# Mutational analysis of a nanobody against a Caulobacter virulence domain protein

## The starting interface

The starting design was a nanobody (VHH) modelled against a bacterial virulence domain-containing protein from Caulobacter. All structures and binding effects described here came from computation rather than measurement.

Target sequence: MTARDRLAAALAILALIPPAADAASAPASRHQIPVASDKAGDTLAVFYSGDGGWAALDQGVSRYLADNGVPTLGVNSLSYFSTRRSADGAAQDLAEALRDYGDRWNRPNVVLIGYSFGAGALPAIVPRLPADARSRVSRVILIGTGSHGALRFHPTSWLNIPTPDTFRVRPALEALTGVKITCVYGDRERADICASLPDARIAKIRLKGDHHFNRDYATLGEAVLRASR

Starting binder, numbered sequentially rather than by an antibody scheme: QVQLQESGGGLVQAGGSLRLSCAASGSFFSILRMGWYRQAPGKQRELVAAILKSGKKFYANSVKGRFTISRDNAANTVYLQMNSLKPEDTAVYYCNVLVLTREGIKDSYWGQGTQVTVSS

A model of the two together, with the target as the first chain:
Amino acid sequence: MTARDRLAAALAILALIPPAADAASAPASRHQIPVASDKAGDTLAVFYSGDGGWAALDQGVSRYLADNGVPTLGVNSLSYFSTRRSADGAAQDLAEALRDYGDRWNRPNVVLIGYSFGAGALPAIVPRLPADARSRVSRVILIGTGSHGALRFHPTSWLNIPTPDTFRVRPALEALTGVKITCVYGDRERADICASLPDARIAKIRLKGDHHFNRDYATLGEAVLRASR
Amino acid sequence: QVQLQESGGGLVQAGGSLRLSCAASGSFFSILRMGWYRQAPGKQRELVAAILKSGKKFYANSVKGRFTISRDNAANTVYLQMNSLKPEDTAVYYCNVLVLTREGIKDSYWGQGTQVTVSS
């Protein structure tokens, strides 16, 4: 036998099978990391991580926000976008999370934050939000924004190489209306397009560092918090 | 410009009730959200309750079950029914509205505040 049947007992092959937990049936909440706040406030944030998953930058910024009265729902972009997402499907998942966490955290206002891969994904998602959810979004904050975004993670995106299922971030941002947009970039970041974006509708925050902001997440978190207000 | 007129504050005994109202007037396309905040001396202003255009309501944990928010969309007015009042509810209560302007911009406006005092 393939040990599959007795693999009830033997486990290496179960690792071969875990895909049955399969993303198609898994709820979006499995990719979500709530970071609660014990302080009063009227705003929640949703933070779409970079392509490294829910890592140190994402954790540091979200903790800083939560410690300052902005509870933050993390989205692990690596795992969430490992399955191809439609813009409408991603917007539906976000809208459901906004309802749920609006209720749990008593927060009527929403700020959407994306780092790196997440910054590239948000411009495709926000326009597809249902009207009720969309009306709650006051700001979109993009950190370390590349020239192209996607709703599916591919290893080639680590190389900043466009693929057929990508889109250009600049036109998507220019078309995005009804929200305030801020982009945050490092002064040593080579791939970030924030500095080149038109100033008329997009506020810019320049910080020291590269793509990881010298791992100074207190400074980054403070900048993001200020932009959220 | 949007103007907010608040009323309904005052002095009340613990366990009593008050009803606040806030009417919005001025130039806007629609009112996306109306709400009440409060600020006690030496404390930060905090959200008490909010209600969206859709009727969806939000309440601070400290007031759930005691306060009820409602809005009259035809009159552009929001109400806060405050029951079972406690001395801890003593604060200046501020109306806040989020409007959508005719240019498609979201702007927020604040009332002047109304004092609520709950004696023990």
């Amino acid at each position: 036998m393939t040990a599959r049947d007795r693999l009830a007992a033997a486990l290496a092959i179960l690792a071969l099978i875990p895909p049955a937990a399969d993303a198609a049936s898994a709820p979006a909440s499995r990719h979500q990391i709530p970071v609660a706040s014990d302080k009063a406030g009227d705003t929640l944030a949703v933070f779409y991580s970079g392509d490294g998953g829910w890592a140190a930058l994402d954790q540091g910024v979200s903790r800083y926000l939560a410690d300052n009265g902005v509870p933050t729902l993390g989205v692990n972009s690596l795992s969430y976008f490992s399955t191809r997402r439609s813009a409408d499907g991603a917007a539906q998942d976000l809208a459901e999370a906004l309802r749920d966490y609006g209720d749990r955290w008593n927060r009527p206002n929403v700020v959407l934050i994306g780092y790196s891969f997440g910054a590239g994904a948000l411009p495709a998602i926000v326009p597809r939000l249902p009207a009720d959810a969309r009306s709650r979004v006051s700001r979109v904050i993009l950190i370390g924004t590349g020239s192209h975004g996607a709703l599916r993670f591919h290893p080639t995106s680590w190389l900043n190489i466009p693929t057929p299922d990508t889109f250009r971030v600049r036109p998507a941002l220019e078309a995005l209306t009804g929200v305030k947009i801020t982009c945050v970039y490092g002064d040593r970041e080579r791939a970030d397009i924030c500095a080149s974006l038109p100033d008329a509708r997009i506020a810019k925050i320049r910080l020291k560092g590269d793509h990881h902001f010298n791992r100074d997440y207190a400074t980054l978190g403070e900048a993001v918090l200020r932009a959220s207000r | 410009q949007v103007q907010l007129q608040e009323s309904g504050g005052g002095l009340v005994q613990a366990g009593g009730s008050l009803r606040l109202s806030c009417a919005a007037s001025g130039s806007f396309f629609s009112i996306l959200r109306m709400g009440w905040y409060r600020q006690a001396p030496g404390k930060q202003r905090e959200l008490v309750a909010a209600i969206l255009k859709s009727g969806k309501k939000f309440y601070a944990n400290s007031v759930k079950g005691r306060f009820t928010i409602s809005r009259d969309n035809a009159a552009n007015t929001v109400y806060l029914q405050m029951n079972s009042l406690k001395p801890e509810d003593t604060a200046v209560y501020y109306c806040n509205v989020l409007v959508l302007t005719r240019e498609g911009i979201k702007d927020s406006y604040w009332g002047q505040g109304t004092q609520v005092t709950v004696s023990s």

The binder's R33, L47, A50 and F58 gathered around target P108. From its framework, Y37 hydrogen-bonded to target D42, and N61 and K64 to target N106. In CDR2, L52 rested on target R136 and K56 formed a salt bridge with target D103, while K106 in CDR3 reached the target backbone around S135. Each step mutated the current lead, the best design so far, and was compared with it.

## CDR1 and its neighbours

Step 1 changed R to E at position 33, where the arginine lay against target P108. Adding this mutation was predicted to make binding far weaker, and no reliable pose emerged. The shorter, oppositely charged side chain may have been a poor substitute beside the proline.

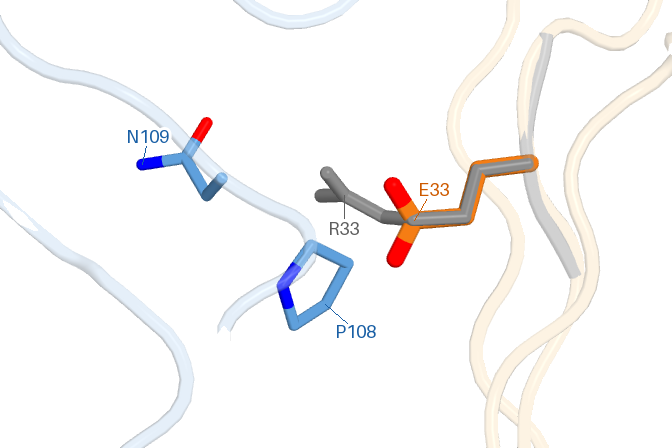
R to E at position 33, overlaid on the earlier pose near target P108 and N109, with the old side chain gray, the new one orange and target residues blue. In every panel, a dashed line is a polar contact in that particular model; the text follows the consensus of the predictions, so the two can differ.

Step 2 changed L to N at position 32, which contacted target S135. The predicted effect on binding was roughly neutral, so the lead was retained. The asparagine still met S135, suggesting that this contact did not require a hydrophobic residue. Elsewhere, the binder gained hydrogen bonds to target N109 and G178 but lost those from its framework to target N106.

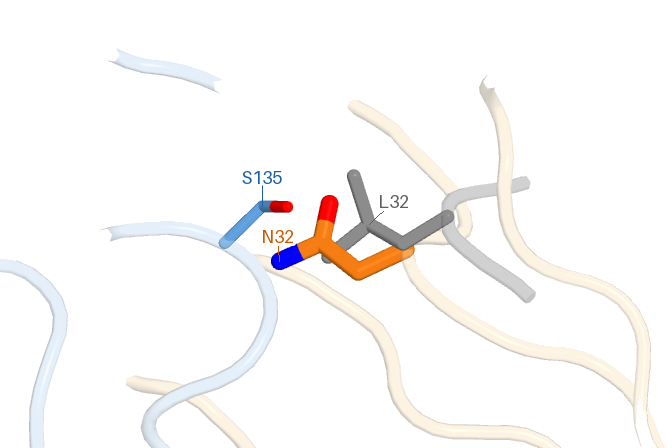
L to N at position 32, beside target S135.

Step 3 changed R to K at position 33, L to G at 52 and Y to A at 59. The original residues met target P108, R136 and, marginally, N106, respectively. In the model, the variant appeared far worse at binding, with no dependable pose. Keeping a positive charge at 33 was not enough in this combination, although no single mutation could be blamed.

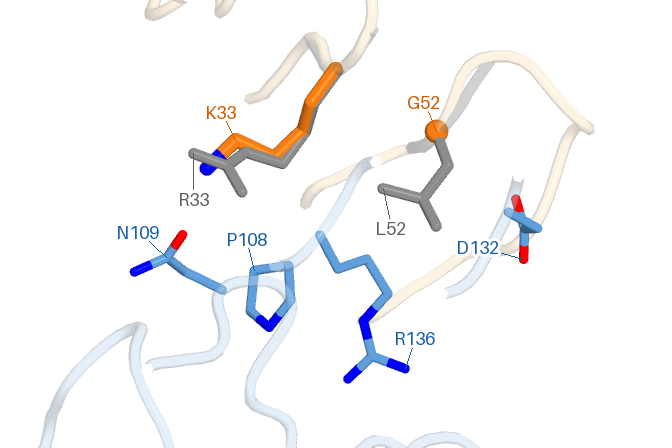
R to K at 33 and L to G at 52, overlaid on the earlier pose near target P108, N109, D132 and R136.

## CDR2 and the target's 106–108 loop

Step 4 changed F to Q at position 58, whose ring lay across target G102, N106, R107 and P108. Introduced into the current lead, the mutation produced a large predicted loss in binding. The complex could not be modelled with confidence, plausibly because a flexible polar side chain could not replace the ring's broad surface.

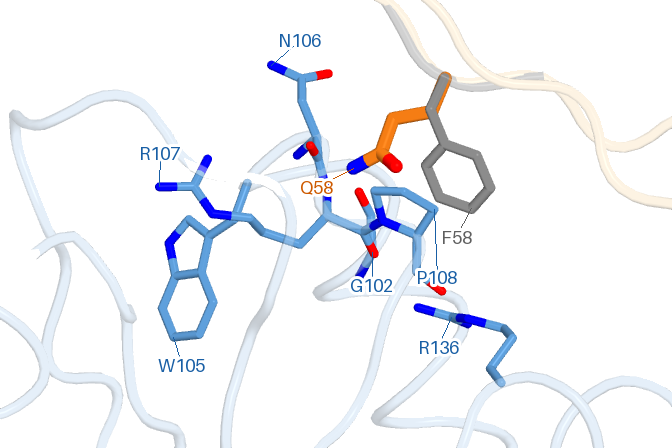
F to Q at 58, overlaid on the earlier pose near target G102, N106, R107 and P108.

Step 5 replaced the same ring, changing F to L at position 58. This was also expected to weaken binding greatly, and the pose was again uncertain. Since leucine is nonpolar, the site probably needed the size and flatness of an aromatic ring as well as hydrophobicity.

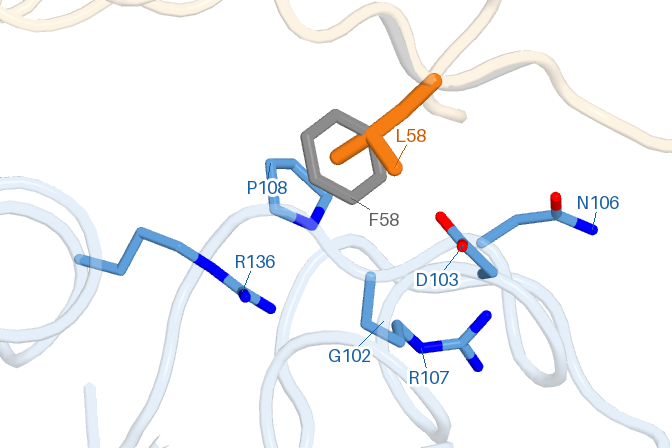
F to L at 58, overlaid on the earlier pose near target G102, R107 and P108.

Step 6 combined F to L at position 58 with Y to R at 59 and L to Y at 98. Besides the ring, this replaced residues that grazed target N106 and S135. The variant was predicted to be strongly destabilizing for binding and lacked a credible pose. Leucine at 58 had done the same alone, so little could be learned about the other mutations.

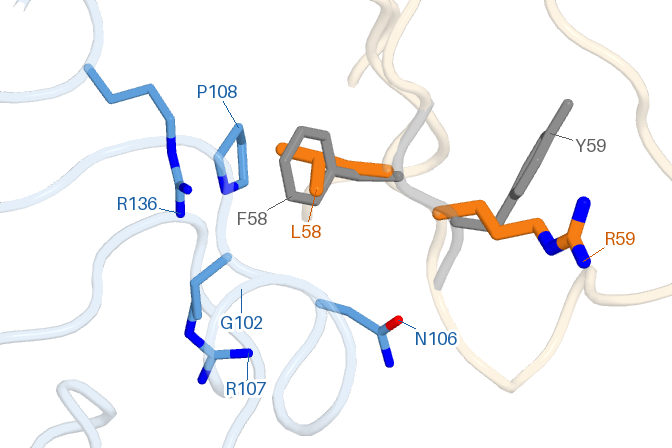
F to L at 58 and Y to R at 59, overlaid on the earlier pose near target N106, R107 and P108.

## CDR3 and the adjoining CDR2 contacts

Step 7 changed K to P at position 106. The lysine had hydrogen-bonded to the backbone of target R134, S135, V137 and G178, while lying near the positive charge of R134. The modelled binder appeared about as good as before, and the mutation was not kept. Proline settled against target S138, G178 and V179, and binder I105 reached target K180. New packing and relief of charge repulsion may have offset the lost hydrogen bonds.

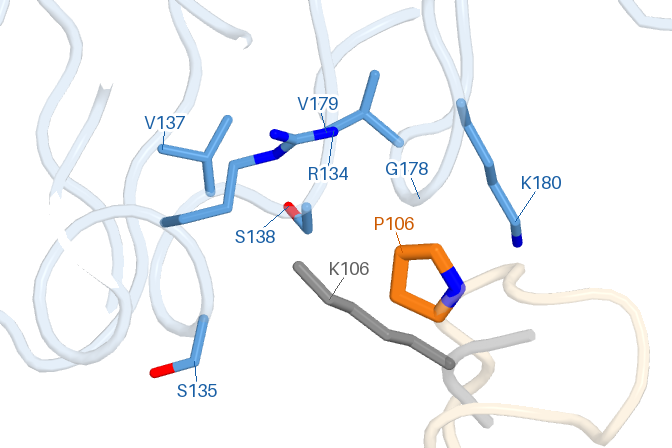
K to P at 106, among target R134, S135, V137, S138, G178, V179 and K180.

Step 8 changed A to Y at position 50, Y to H at 59 and K to V at 106. The alanine had touched target P108, the tyrosine had brushed target N106, and the lysine had bonded to the target backbone. Together, the mutations produced a large computed loss in binding, with no trustworthy pose. A tyrosine at 50 may have crowded P108, but it was not tested alone.

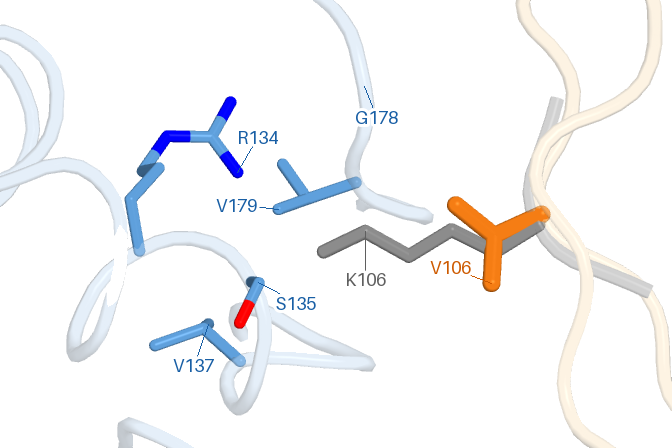
K to V at 106, overlaid on the earlier pose near target R134, S135, V137 and G178.

Step 9 changed F to S at position 58, Y to W at 59 and L to Y at 98, replacing the ring over target P108 and the light contacts with target N106 and S135. Binding was predicted to become far weaker, and no clear pose was found. Added aromatic bulk elsewhere apparently did not compensate for the missing ring.

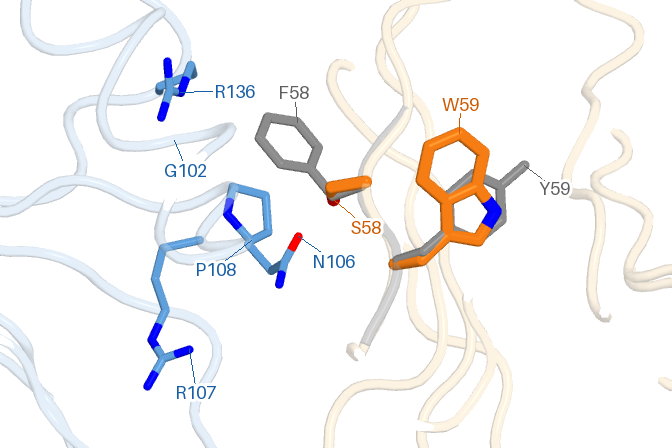
F to S at 58 and Y to W at 59, overlaid on the earlier pose near target G102, N106, R107 and P108.

Step 10 changed F to G at position 58, Y to W at 59 and G to L at 104. The first two sites faced the target's 106–108 loop, and the glycine just reached target G178. The computed effect on binding was strongly destabilizing, leaving the pose unresolved. Removing the side chain at 58 was a likely cause, though not an isolated one.

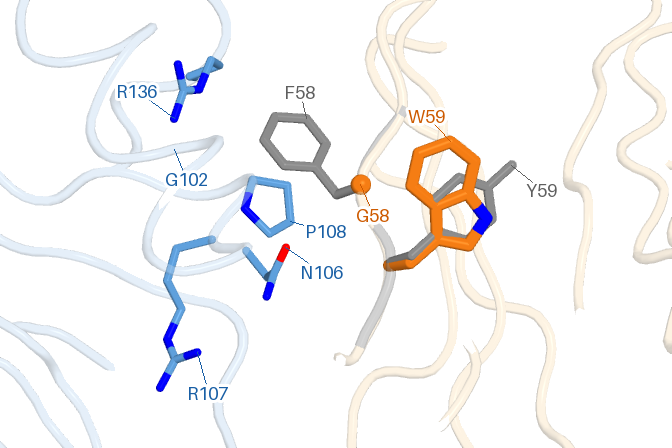
F to G at 58 and Y to W at 59, overlaid on the earlier pose near target N106, R107 and P108.

Step 11 changed F to S at position 58, G to N at 104 and K to Y at 106, altering the contacts with target P108 and the backbone around target S135 and G178. In the model, this binder was far worse at binding and had no convincing placement. Loss of the ring may have masked any effect of the CDR3 mutations.

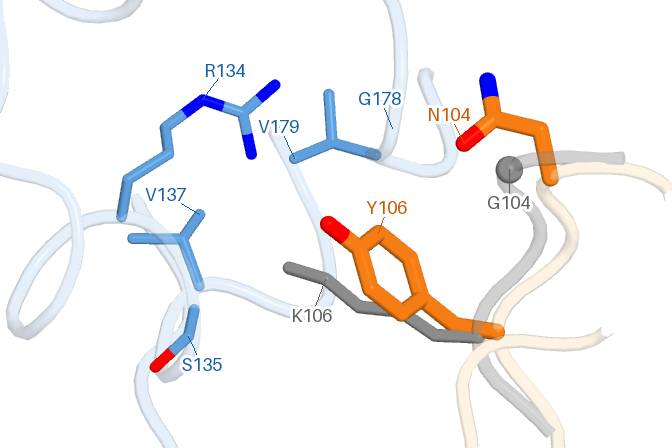
K to Y at 106 and G to N at 104, overlaid on the earlier pose near target S135, G178 and V179.

Step 12 changed I to L at position 105, K to P at 106 and D to E at 107. Of these, only the lysine had engaged the target consistently, through its backbone hydrogen bonds. The mutations produced a predicted gain in binding, and the variant became the current lead.

Binder P106 lay against target S138, G178, V179 and K180, L105 grazed V179 and K180, and E107 formed a salt bridge with K180. Binder R33 and G104 gained hydrogen bonds to target N109 and G178, while N61 and K64 lost theirs. Proline alone had been neutral, so the gain probably required one or both neighbours, perhaps through glutamate's longer reach.

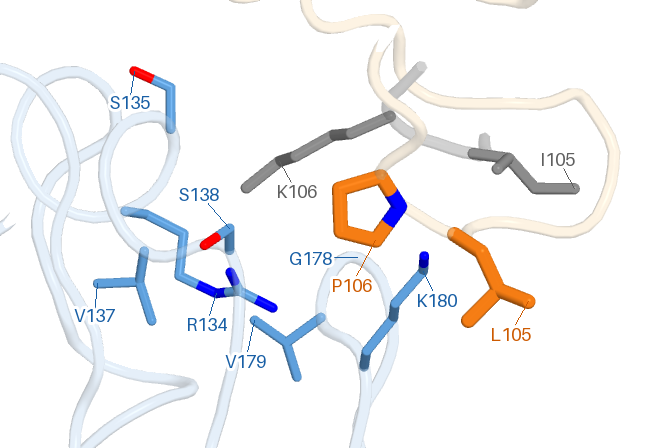
K to P at 106 and I to L at 105, near target S138, G178, V179 and K180.

## Contacts near target D132, D103 and K180

Step 13 changed S to N at position 54, Y to W at 59 and G to D at 104. In the current lead, the serine skimmed target D132, and the other two made backbone hydrogen bonds to target N106 and G178. Adding the mutations was expected to weaken binding. Those contacts persisted, and binder D104 added hydrogen bonds to target T177 and G178, so the contacts did not explain the loss.

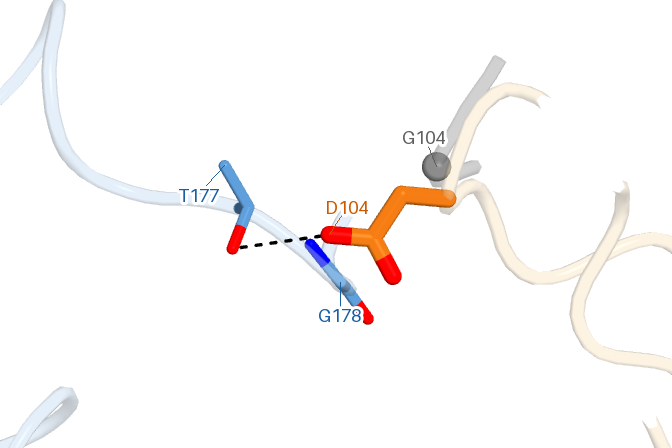
G to D at 104, beside target T177 and G178.

Step 14 changed F to M at position 58, P to V at 106 and E to D at 107. These residues had covered target G102, R107 and P108, packed against target 178–180 and paired with target K180, respectively. The variant was predicted to be strongly destabilizing for binding and gave no reliable pose. Both contact patches had been altered, so their contributions could not be separated.

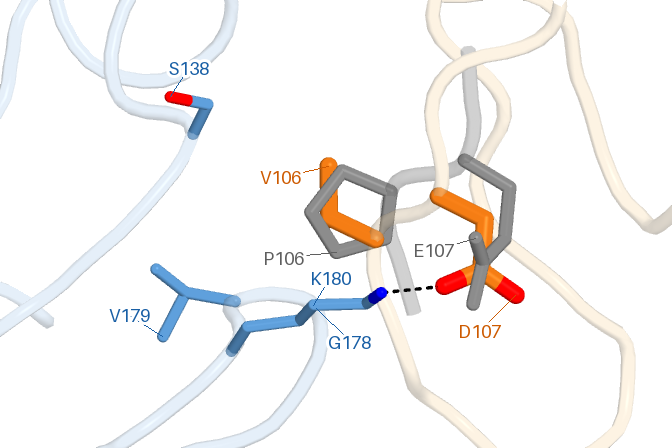
P to V at 106 and E to D at 107, near target S138, G178, V179 and K180.

Step 15 changed L to Q at position 52, K to H at 56 and Y to L at 59, which had engaged target R136, D103 and N106, respectively. The modelled binder appeared far worse at binding. Its pose shifted, and none of the new residues held a consistent contact. Losing the packing and the salt bridge together may have unseated CDR2.

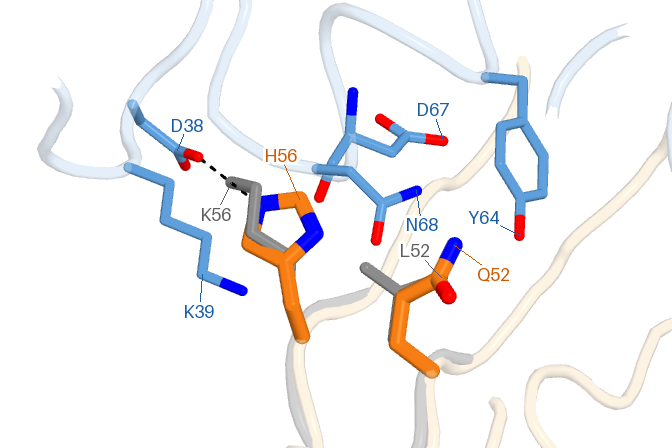
L to Q at 52 and K to H at 56, with the old binder overlaid on the new pose near target D38, K39, Y64, D67 and N68.

Step 16 changed S to D at position 54, which lightly touched target D132. Introduced into the current lead, the mutation produced a predicted gain in binding and was kept. The new aspartate sat near the like charge of D132, normally an unfavorable arrangement, so the contacts did not account for the gain.

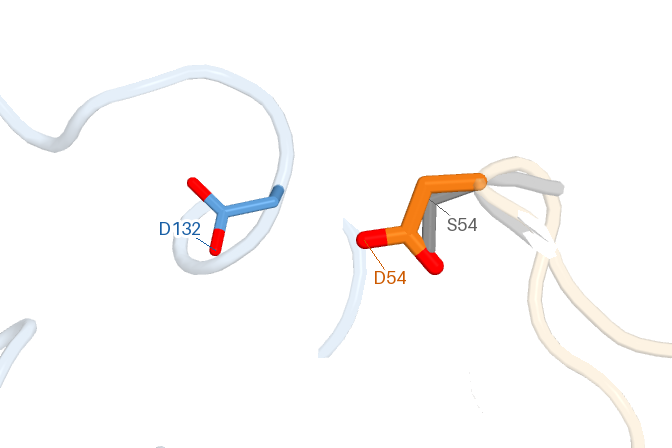
S to D at 54, beside target D132.

## What the predictions favor

The best design carried S to D at position 54, I to L at 105, K to P at 106 and D to E at 107. It was predicted to bind far better than the starting design, with a confidently modelled interface.

Final binder: QVQLQESGGGLVQAGGSLRLSCAASGSFFSILRMGWYRQAPGKQRELVAAILKDGKKFYANSVKGRFTISRDNAANTVYLQMNSLKPEDTAVYYCNVLVLTREGLPESYWGQGTQVTVSS

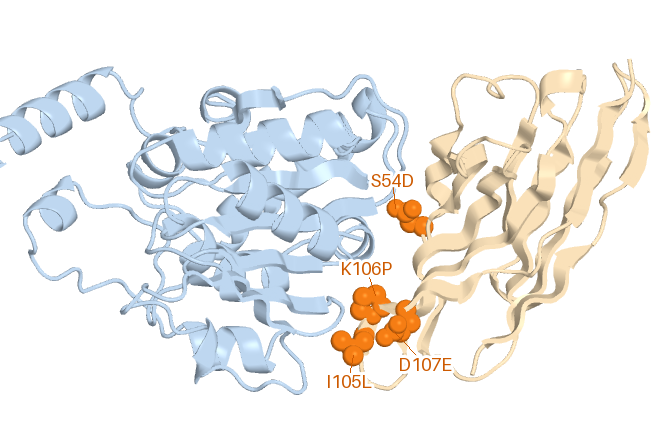
The whole final complex, with the target pale blue, the binder pale orange and side chains that differ from the start as orange spheres.

The predictions favored a binder built around target P108, with phenylalanine at 58 and arginine at 33 beside it. They were consistent with keeping a small residue at 50, leucine at 52 against target R136 and lysine at 56 opposite target D103, although these were changed only in combinations. The framework contacts of Y37 and L47 with target D42 persisted but were not tested.

At the target's 178–180 segment, the favored CDR3 combined leucine at 105, a closely packed proline at 106 and a glutamate at 107 that reached K180. Aspartate was preferred to serine at 54 for reasons that remained unclear, and position 32 tolerated asparagine. The changes to avoid were a non-aromatic residue at 58, a reversed charge at 33 and the joint replacement of the CDR2 contacts at 52, 56 and 59.